# Mutations at the interface of a nanobody and a RelE/ParE family toxin

The target was a RelE/ParE family toxin, or possibly one domain of it, from a type II toxin-antitoxin system of Vibrionales. The site combined an N-terminal strand with a helical surface bearing hydrophobic and acidic side chains.

Target sequence: MTTIEYTDTFEQLLDALINYLSDYSSEVAVIERIEALLDRFEALVSDNPHAANIAPSLLELGVKNFREFHLDRFRIIYRTLPSAHPKETRVIVDVFALQKQNLEQLLIQHCILYK

Starting nanobody (VHH) sequence: QVQLVETGGGLVQPGGSLRLSCTASGFTFSDYSMRWVRQAPGKGLEWLSGISGGGNVITYADSVKGRFTISRDNAKNTLYLQMNSLQPDDTAVYFCAADRGSAILQKYFPERDDYWGQGTQVTVSS

Predicted complex (target, then binder):
Amino acid sequence: MTTIEYTDTFEQLLDALINYLSDYSSEVAVIERIEALLDRFEALVSDNPHAANIAPSLLELGVKNFREFHLDRFRIIYRTLPSAHPKETRVIVDVFALQKQNLEQLLIQHCILYK
Amino acid sequence: QVQLVETGGGLVQPGGSLRLSCTASGFTFSDYSMRWVRQAPGKGLEWLSGISGGGNVITYADSVKGRFTISRDNAKNTLYLQMNSLQPDDTAVYFCAADRGSAILQKYFPERDDYWGQGTQVTVSS
């Protein structure tokens, strides 16, 4: 059984990205596009929490517990944690960003990684 | 006929706890994301929490994080809200609602709800 938890950081990044993209499309169209993406992400990690690769730039830094899902020029960064319940895996979703954004800088800015 | 019925409201002292229930009928409960929304006197609707059809995606508004816990029992077609550390500004009518959309995006789709309950009153007062 997989549970999915979105962090405050994810919600802040989601709000910011919706506002940014709404300058270029209607807000309804932006949110529908993101909904389709999130439906695909949630289906993937519910089936297999480890389906996406470990984020390559974080792996080079020795950080092995973050995984990167990307689709439609978006990136979702998440990690998996064990639960107190034996058959449960917790998926913690920390970052929602465009593919072009610097992942390491975002994680440091939001206190997820420290230099 | 679709029906959502909230129960468990009442009068409670500040710092107290209540557990709300929402019983669903007339649709496939497990296919729907569910949420709790409240309306304080003289105010608009405030989204509080959402949960996916399978119960594996859960979201909370900042105003209730750490105090409220959403859950569901798909075998009983019932949605729950455990409310702890209640304060007078939690006084409101609490509604459950059902939507086919993503739980994390529910706050962006306030007019997209398919089904609503009639609400249950929660009053937090000395």

Residues are numbered sequentially along each chain, not by an antibody scheme. All structures and binding effects were computed and would need to be confirmed by experiment. Each round placed one mutation on the best design so far, which was initially the starting nanobody.

## Around target Tyr6, Asp15 and Ile31

Round 1 tested T59S in CDR2, where the binder's threonine only grazed target Tyr6. Computed binding was essentially unchanged, and threonine stayed. Serine made no steady contact, suggesting that the missing methyl group had contributed little.

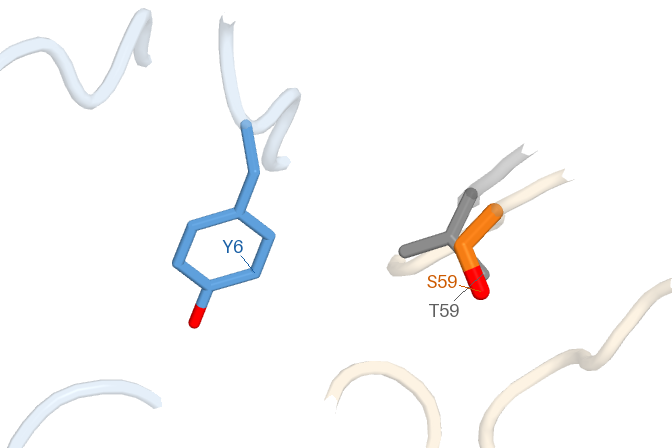
T59S is shown beside target Tyr6, with the old side chain in gray, the new one in orange and target residues in blue. The close-ups each come from a single predicted structure, whose polar contacts are dashed; some don't hold up in repeat predictions, and the text doesn't count them.

In round 2, F109D replaced a CDR3 ring that rested against target Ile31. The variant performed about as well as the start and was not kept. Aspartate had no lasting target contact, so the ring appeared dispensable in this background.

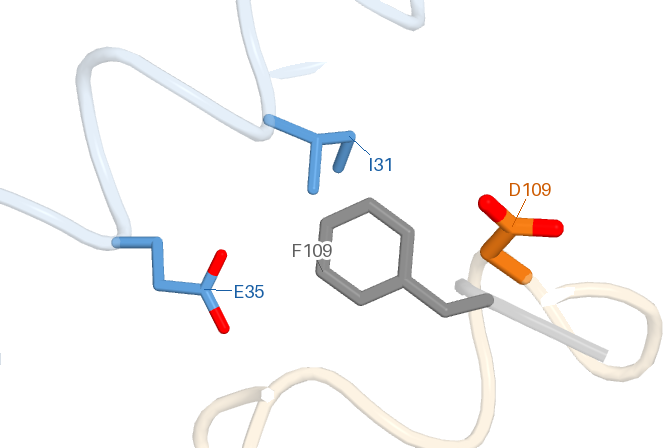
F109D is shown with target Ile31 and Glu35.

Round 3 shortened a CDR3 side chain lying against target Tyr6 and Glu11 through I104V. Computed binding held level, and isoleucine remained. Valine still reached Tyr6, which may be the more useful of the two contacts.

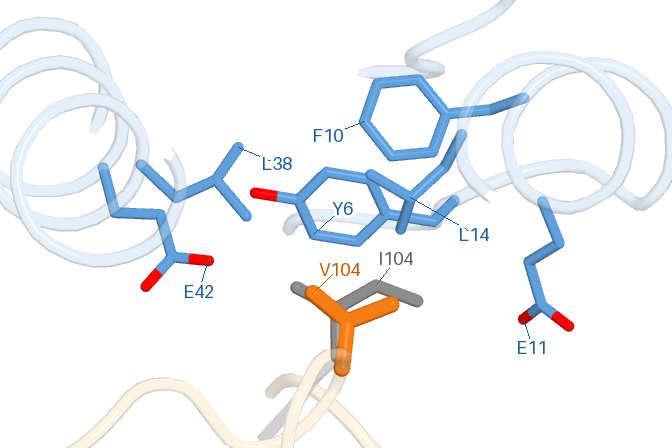
I104V is shown among target Tyr6, Phe10, Glu11, Leu14, Leu38 and Glu42.

Y108M, in round 4, removed a CDR3 tyrosine that hydrogen-bonded to target Asp15 and covered Ile18 and Ile31. It made no appreciable difference in silico and was set aside. Methionine lay against target Glu11, Leu14 and Asp15, while binder Lys107 gained packing with Glu11 and binder Phe109 with Ile18. These contacts may have offset the losses.

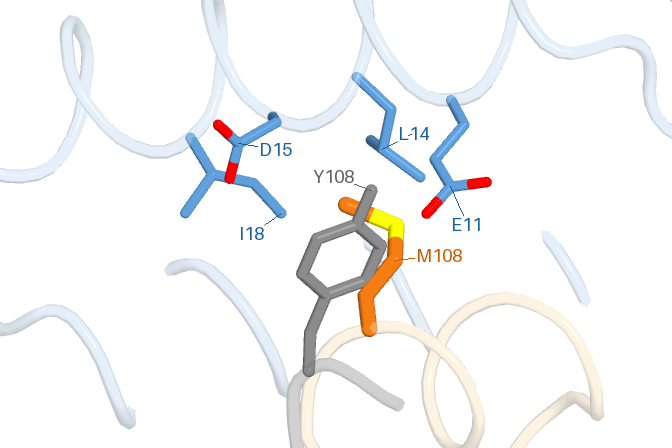
Y108M is shown with target Glu11, Leu14, Asp15 and Ile18, with the old binder laid onto the new pose.

## CDR3 and the helical face around target Glu35

Round 5 introduced G101H where the binder's glycine made only marginal contact with target Glu35. The variant matched the start, and glycine was retained. Histidine packed against Glu35 and hydrogen-bonded to it, and binder Ser102 gained a hydrogen bond to target Asp39. Binder Arg112, however, lost its salt bridge to Glu35, so the changes may have cancelled out.

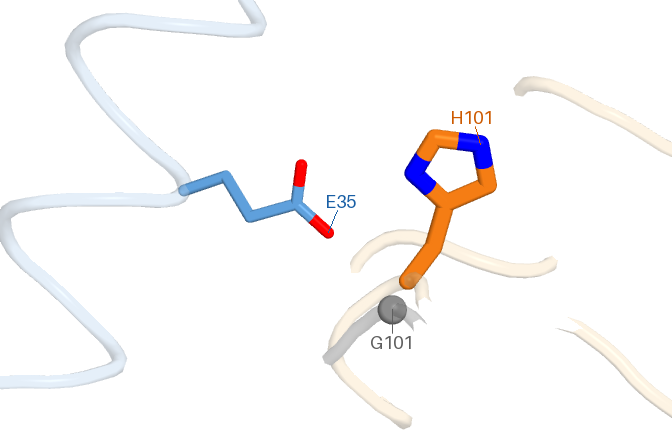
G101H is shown beside target Glu35.

In round 6, S102V altered a binder residue whose contact was a backbone hydrogen bond to target Glu35. Computed binding went up, making this the best design so far. Valine kept the bond and added packing against target Glu35, Leu38 and Asp39. Its compact, branched side chain probably suited the nonpolar patch formed by the leucine and the carbon portions of the acidic side chains.

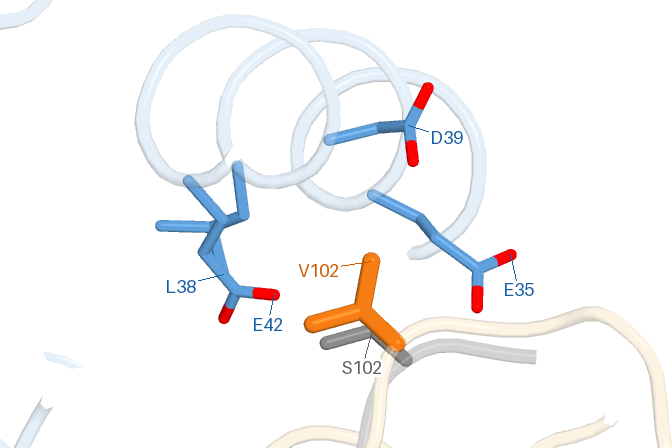
S102V is shown with target Glu35, Leu38, Asp39 and Glu42.

Round 7 applied V102D to that valine, which sat among target Glu35, Leu38, Asp39 and Glu42. Computed binding fell sharply, and valine stayed. The variant could not be placed reliably on the target. Repulsion between the new carboxylate and the surrounding acidic residues was a plausible cause.

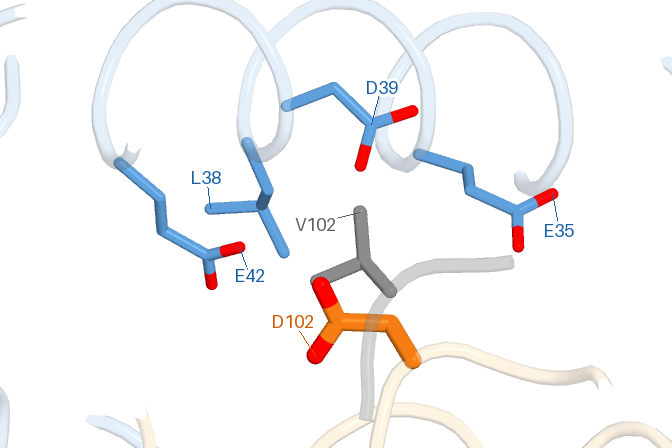
V102D is shown with target Glu35, Leu38, Asp39 and Glu42.

Round 8 made A103P at the adjacent binder position, where alanine had no steady target contact. The variant outperformed the best design so far by a wide margin in silico, and the mutation was carried forward with S102V. Proline only brushed target Glu42, although binder Val102 gained packing against that residue. These contacts seemed too modest to explain the gain. Because proline restricts the backbone, it may have held CDR3 in a favorable shape.

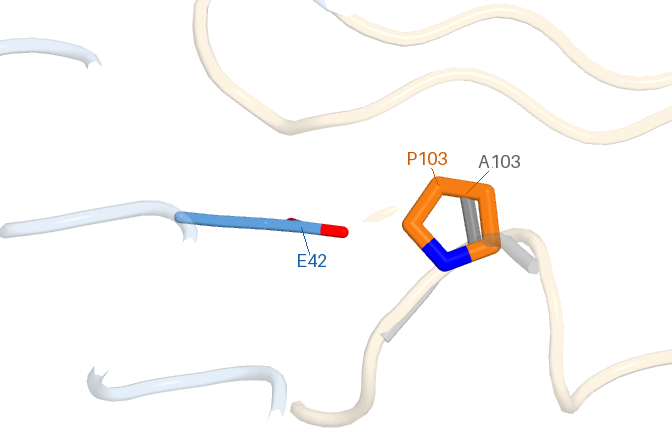
A103P is shown beside target Glu42.

In round 9, L105D replaced a binder leucine nestled among target Leu14, Ile34, Glu35 and Leu38. It underperformed severely in silico and was dropped. Modelling gave no trustworthy arrangement of the complex. Aspartate would be expected to sacrifice hydrophobic packing while bringing a negative charge close to Glu35.

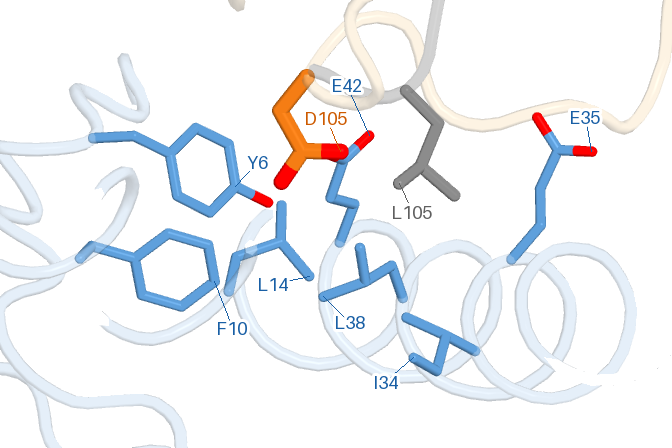
The L105D variant is laid onto the earlier design's pose, near target residues including Leu14, Ile34, Glu35 and Leu38.

Round 10 tested D113A at a CDR3 position with no persistent target contact. Computed binding rose, and S102V+A103P+D113A became the best design so far. Alanine made no steady contact either, and binder Arg112 lost its salt bridge to target Glu35, so the contacts did not explain the result. Removing a negative charge may have eased longer-range repulsion from the acidic site.

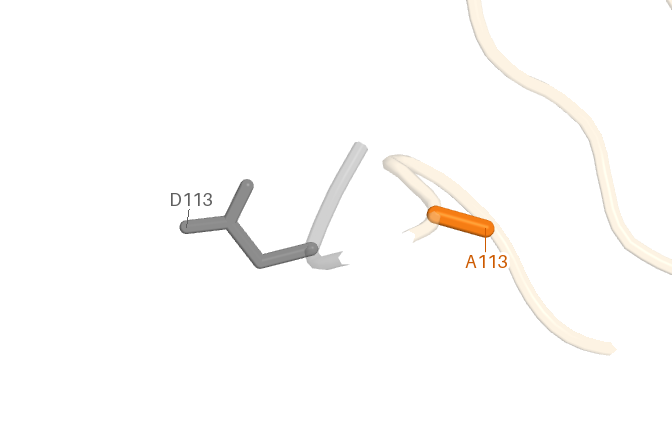
D113A is shown with no target residue close enough to be drawn.

F109Y, in round 11, added a hydroxyl to the binder ring that now touched target Val28 and Ile31. Computed binding stayed about the same, and phenylalanine was kept. Tyrosine retained Ile31 and exchanged the Val28 contact for a hydrogen bond to target Glu35, apparently an even trade.

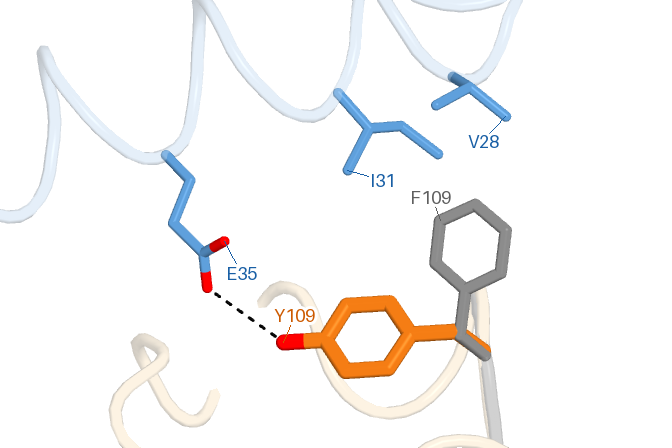
F109Y is shown with target Val28, Ile31 and Glu35.

## CDR2 and the target's N-terminal strand

Round 12 introduced N56F. The binder's asparagine had formed hydrogen bonds to target Ser46 and the backbone of Thr2, as well as a backbone-to-backbone bond with Ile4. Computed binding went down, and the mutation was rejected. Phenylalanine preserved the Ile4 bond and leaned on target Met1, but this probably could not compensate for losing the bonds to Thr2 and Ser46.

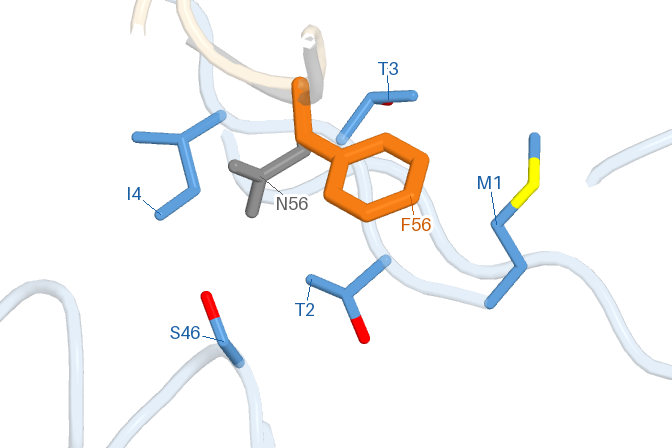
N56F is shown with target Met1, Thr2, Thr3, Ile4 and Ser46.

## Loop positions across the helices and strand

In round 13, V102Y put a large ring in place of the binder valine that contacted target Glu35, Leu38, Asp39 and Glu42. Computed binding dropped steeply, so valine remained. Tyrosine packed against the latter three and hydrogen-bonded to Asp39, but lost both the packing and the backbone bond with Glu35. Binder Ile104 gained target Phe10, while binder Leu105 lost target Leu14. The extra bulk had probably shifted the loop.

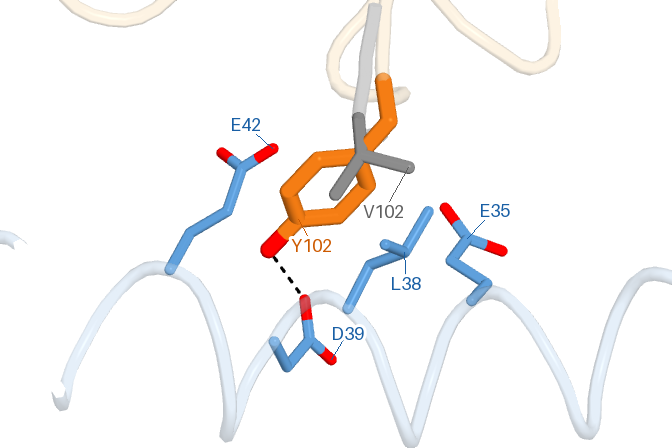
V102Y is shown with target Glu35, Leu38, Asp39 and Glu42.

Round 14 tested Y108L, where the binder's tyrosine spanned target Leu14, Asp15, Ile18 and Ile31 and hydrogen-bonded to Asp15. The variant greatly underperformed in silico and was discarded. Leucine touched target Glu11, Leu14 and Asp15, and binder Ile104 and Lys107 gained some packing, but Lys107 lost its salt bridge to Asp15. Methionine had touched the same residues without breaking that bridge, which may partly explain why it was tolerated, although it was tested in an earlier background.

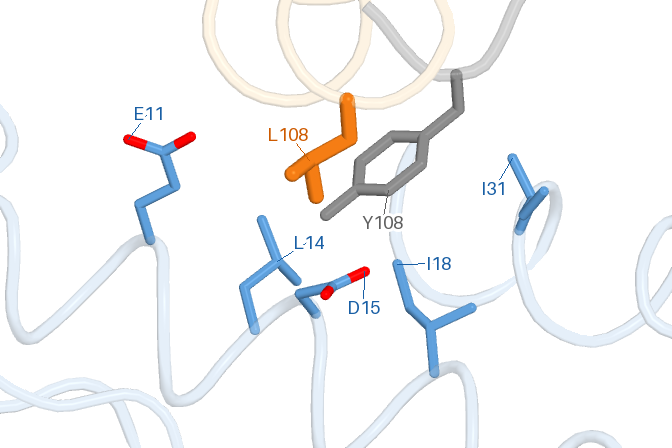
Y108L is shown with target Glu11, Leu14, Asp15, Ile18 and Ile31.

I58M, in round 15, changed a CDR2 residue that scarcely reached target Ile4. Computed binding was comparable, and isoleucine stayed. Methionine made the same faint contact, consistent with a peripheral position.

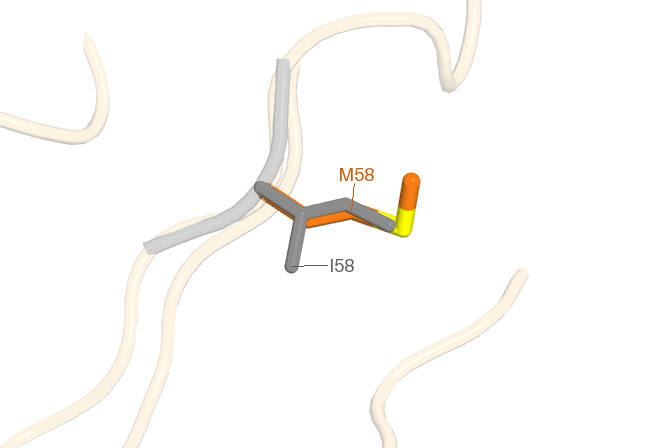
I58M is shown with no target residue near enough to be drawn.

Round 16 used V102N to place an amide where the binder's valine met target Glu35, Leu38, Asp39 and Glu42. It underperformed in silico and was not adopted. Asparagine kept the Glu35 contacts and hydrogen-bonded to Glu42, but gave up the remaining packing. Binder Leu105 exchanged target Ile34 and Leu38 for Ile31, and binder Asn56 lost its bond to target Thr2. A polar contact seemed a poor substitute for valine's close fit.

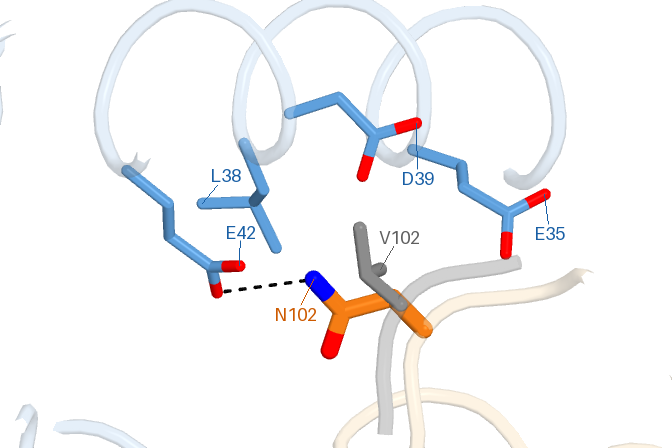
V102N is shown with target Glu35, Leu38, Asp39 and Glu42.

In round 17, L105K brought a positive charge to the binder position surrounded by target Leu14, Ile34, Glu35 and Leu38. Computed binding went far down, and leucine was retained. Lysine packed against Glu35 and formed a salt bridge with it, but lost the hydrophobic partners. Together with L105D, this suggested that nonpolar packing mattered more here than either charge.

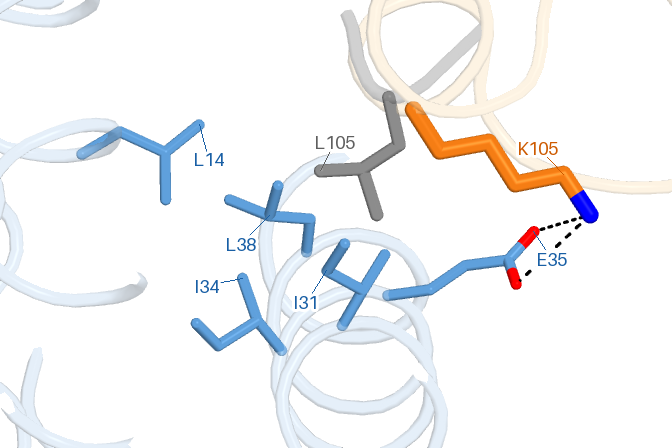
L105K is shown with target Leu14, Ile31, Ile34, Glu35 and Leu38.

Round 18 made Y108P, removing the binder ring that lay across target Leu14, Asp15, Ile18 and Ile31. Computed binding declined, and tyrosine stayed. Proline barely reached Asp15, binder Lys107 again lost its bridge to that residue, and binder Leu105 lost target Ile34. These losses probably outweighed new contacts of binder Ile104 with target Phe10 and Leu14, and a restored bridge from binder Arg112 to target Glu35. The contacts did not clearly explain why proline cost less than leucine.

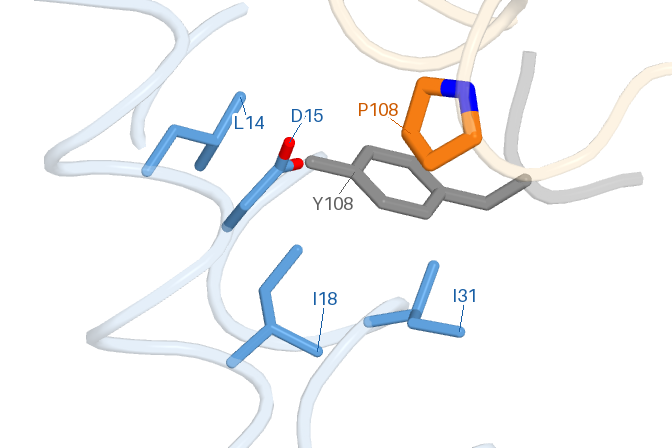
Y108P is shown with target Leu14, Asp15, Ile18 and Ile31.

## The interface as a whole

The best design overall was S102V+A103P+D113A, which far outperformed the start in silico and had a confidently predicted interface.

Its sequence: QVQLVETGGGLVQPGGSLRLSCTASGFTFSDYSMRWVRQAPGKGLEWLSGISGGGNVITYADSVKGRFTISRDNAKNTLYLQMNSLQPDDTAVYFCAADRGVPILQKYFPERADYWGQGTQVTVSS

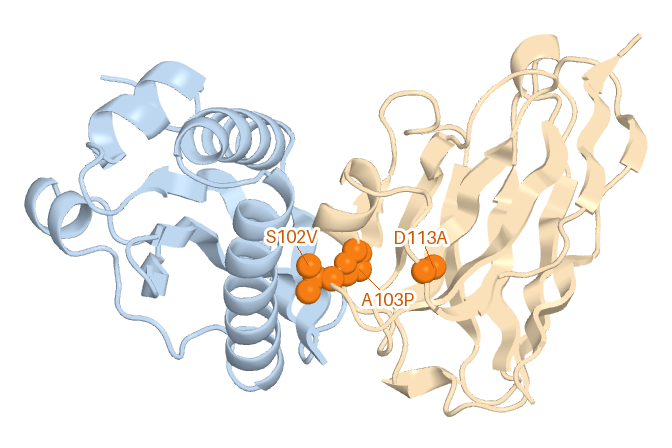
The whole complex is shown with the target in pale blue, the binder in pale orange and the side chains of S102V+A103P+D113A as orange spheres.

The predictions favored a binder that fitted hydrophobic CDR3 side chains against the target's helices: a compact valine at 102 beside target Leu38, and leucine at 105 against target Leu14, Ile34 and Leu38. Binder Tyr108 combined broad packing with a hydrogen bond to target Asp15, while binder Lys107 bridged target Glu11 and Asp15. At the strand, binder Asn56 supplied hydrogen bonds and binder Val57 packed against target Ile4 and Tyr6, with framework Lys65 pairing with target Asp8 nearby. Proline at binder position 103 and alanine at 113 were favored despite little direct contact, and positions 58, 59, 101, 104 and 109 tolerated the mutations tried.

The predictions argued against acidic, amide or bulky side chains at binder position 102, either charge at 105, leucine or proline at 108, and phenylalanine at 56. At 102 and 105 in particular, they favored close nonpolar packing over an added hydrogen bond or salt bridge.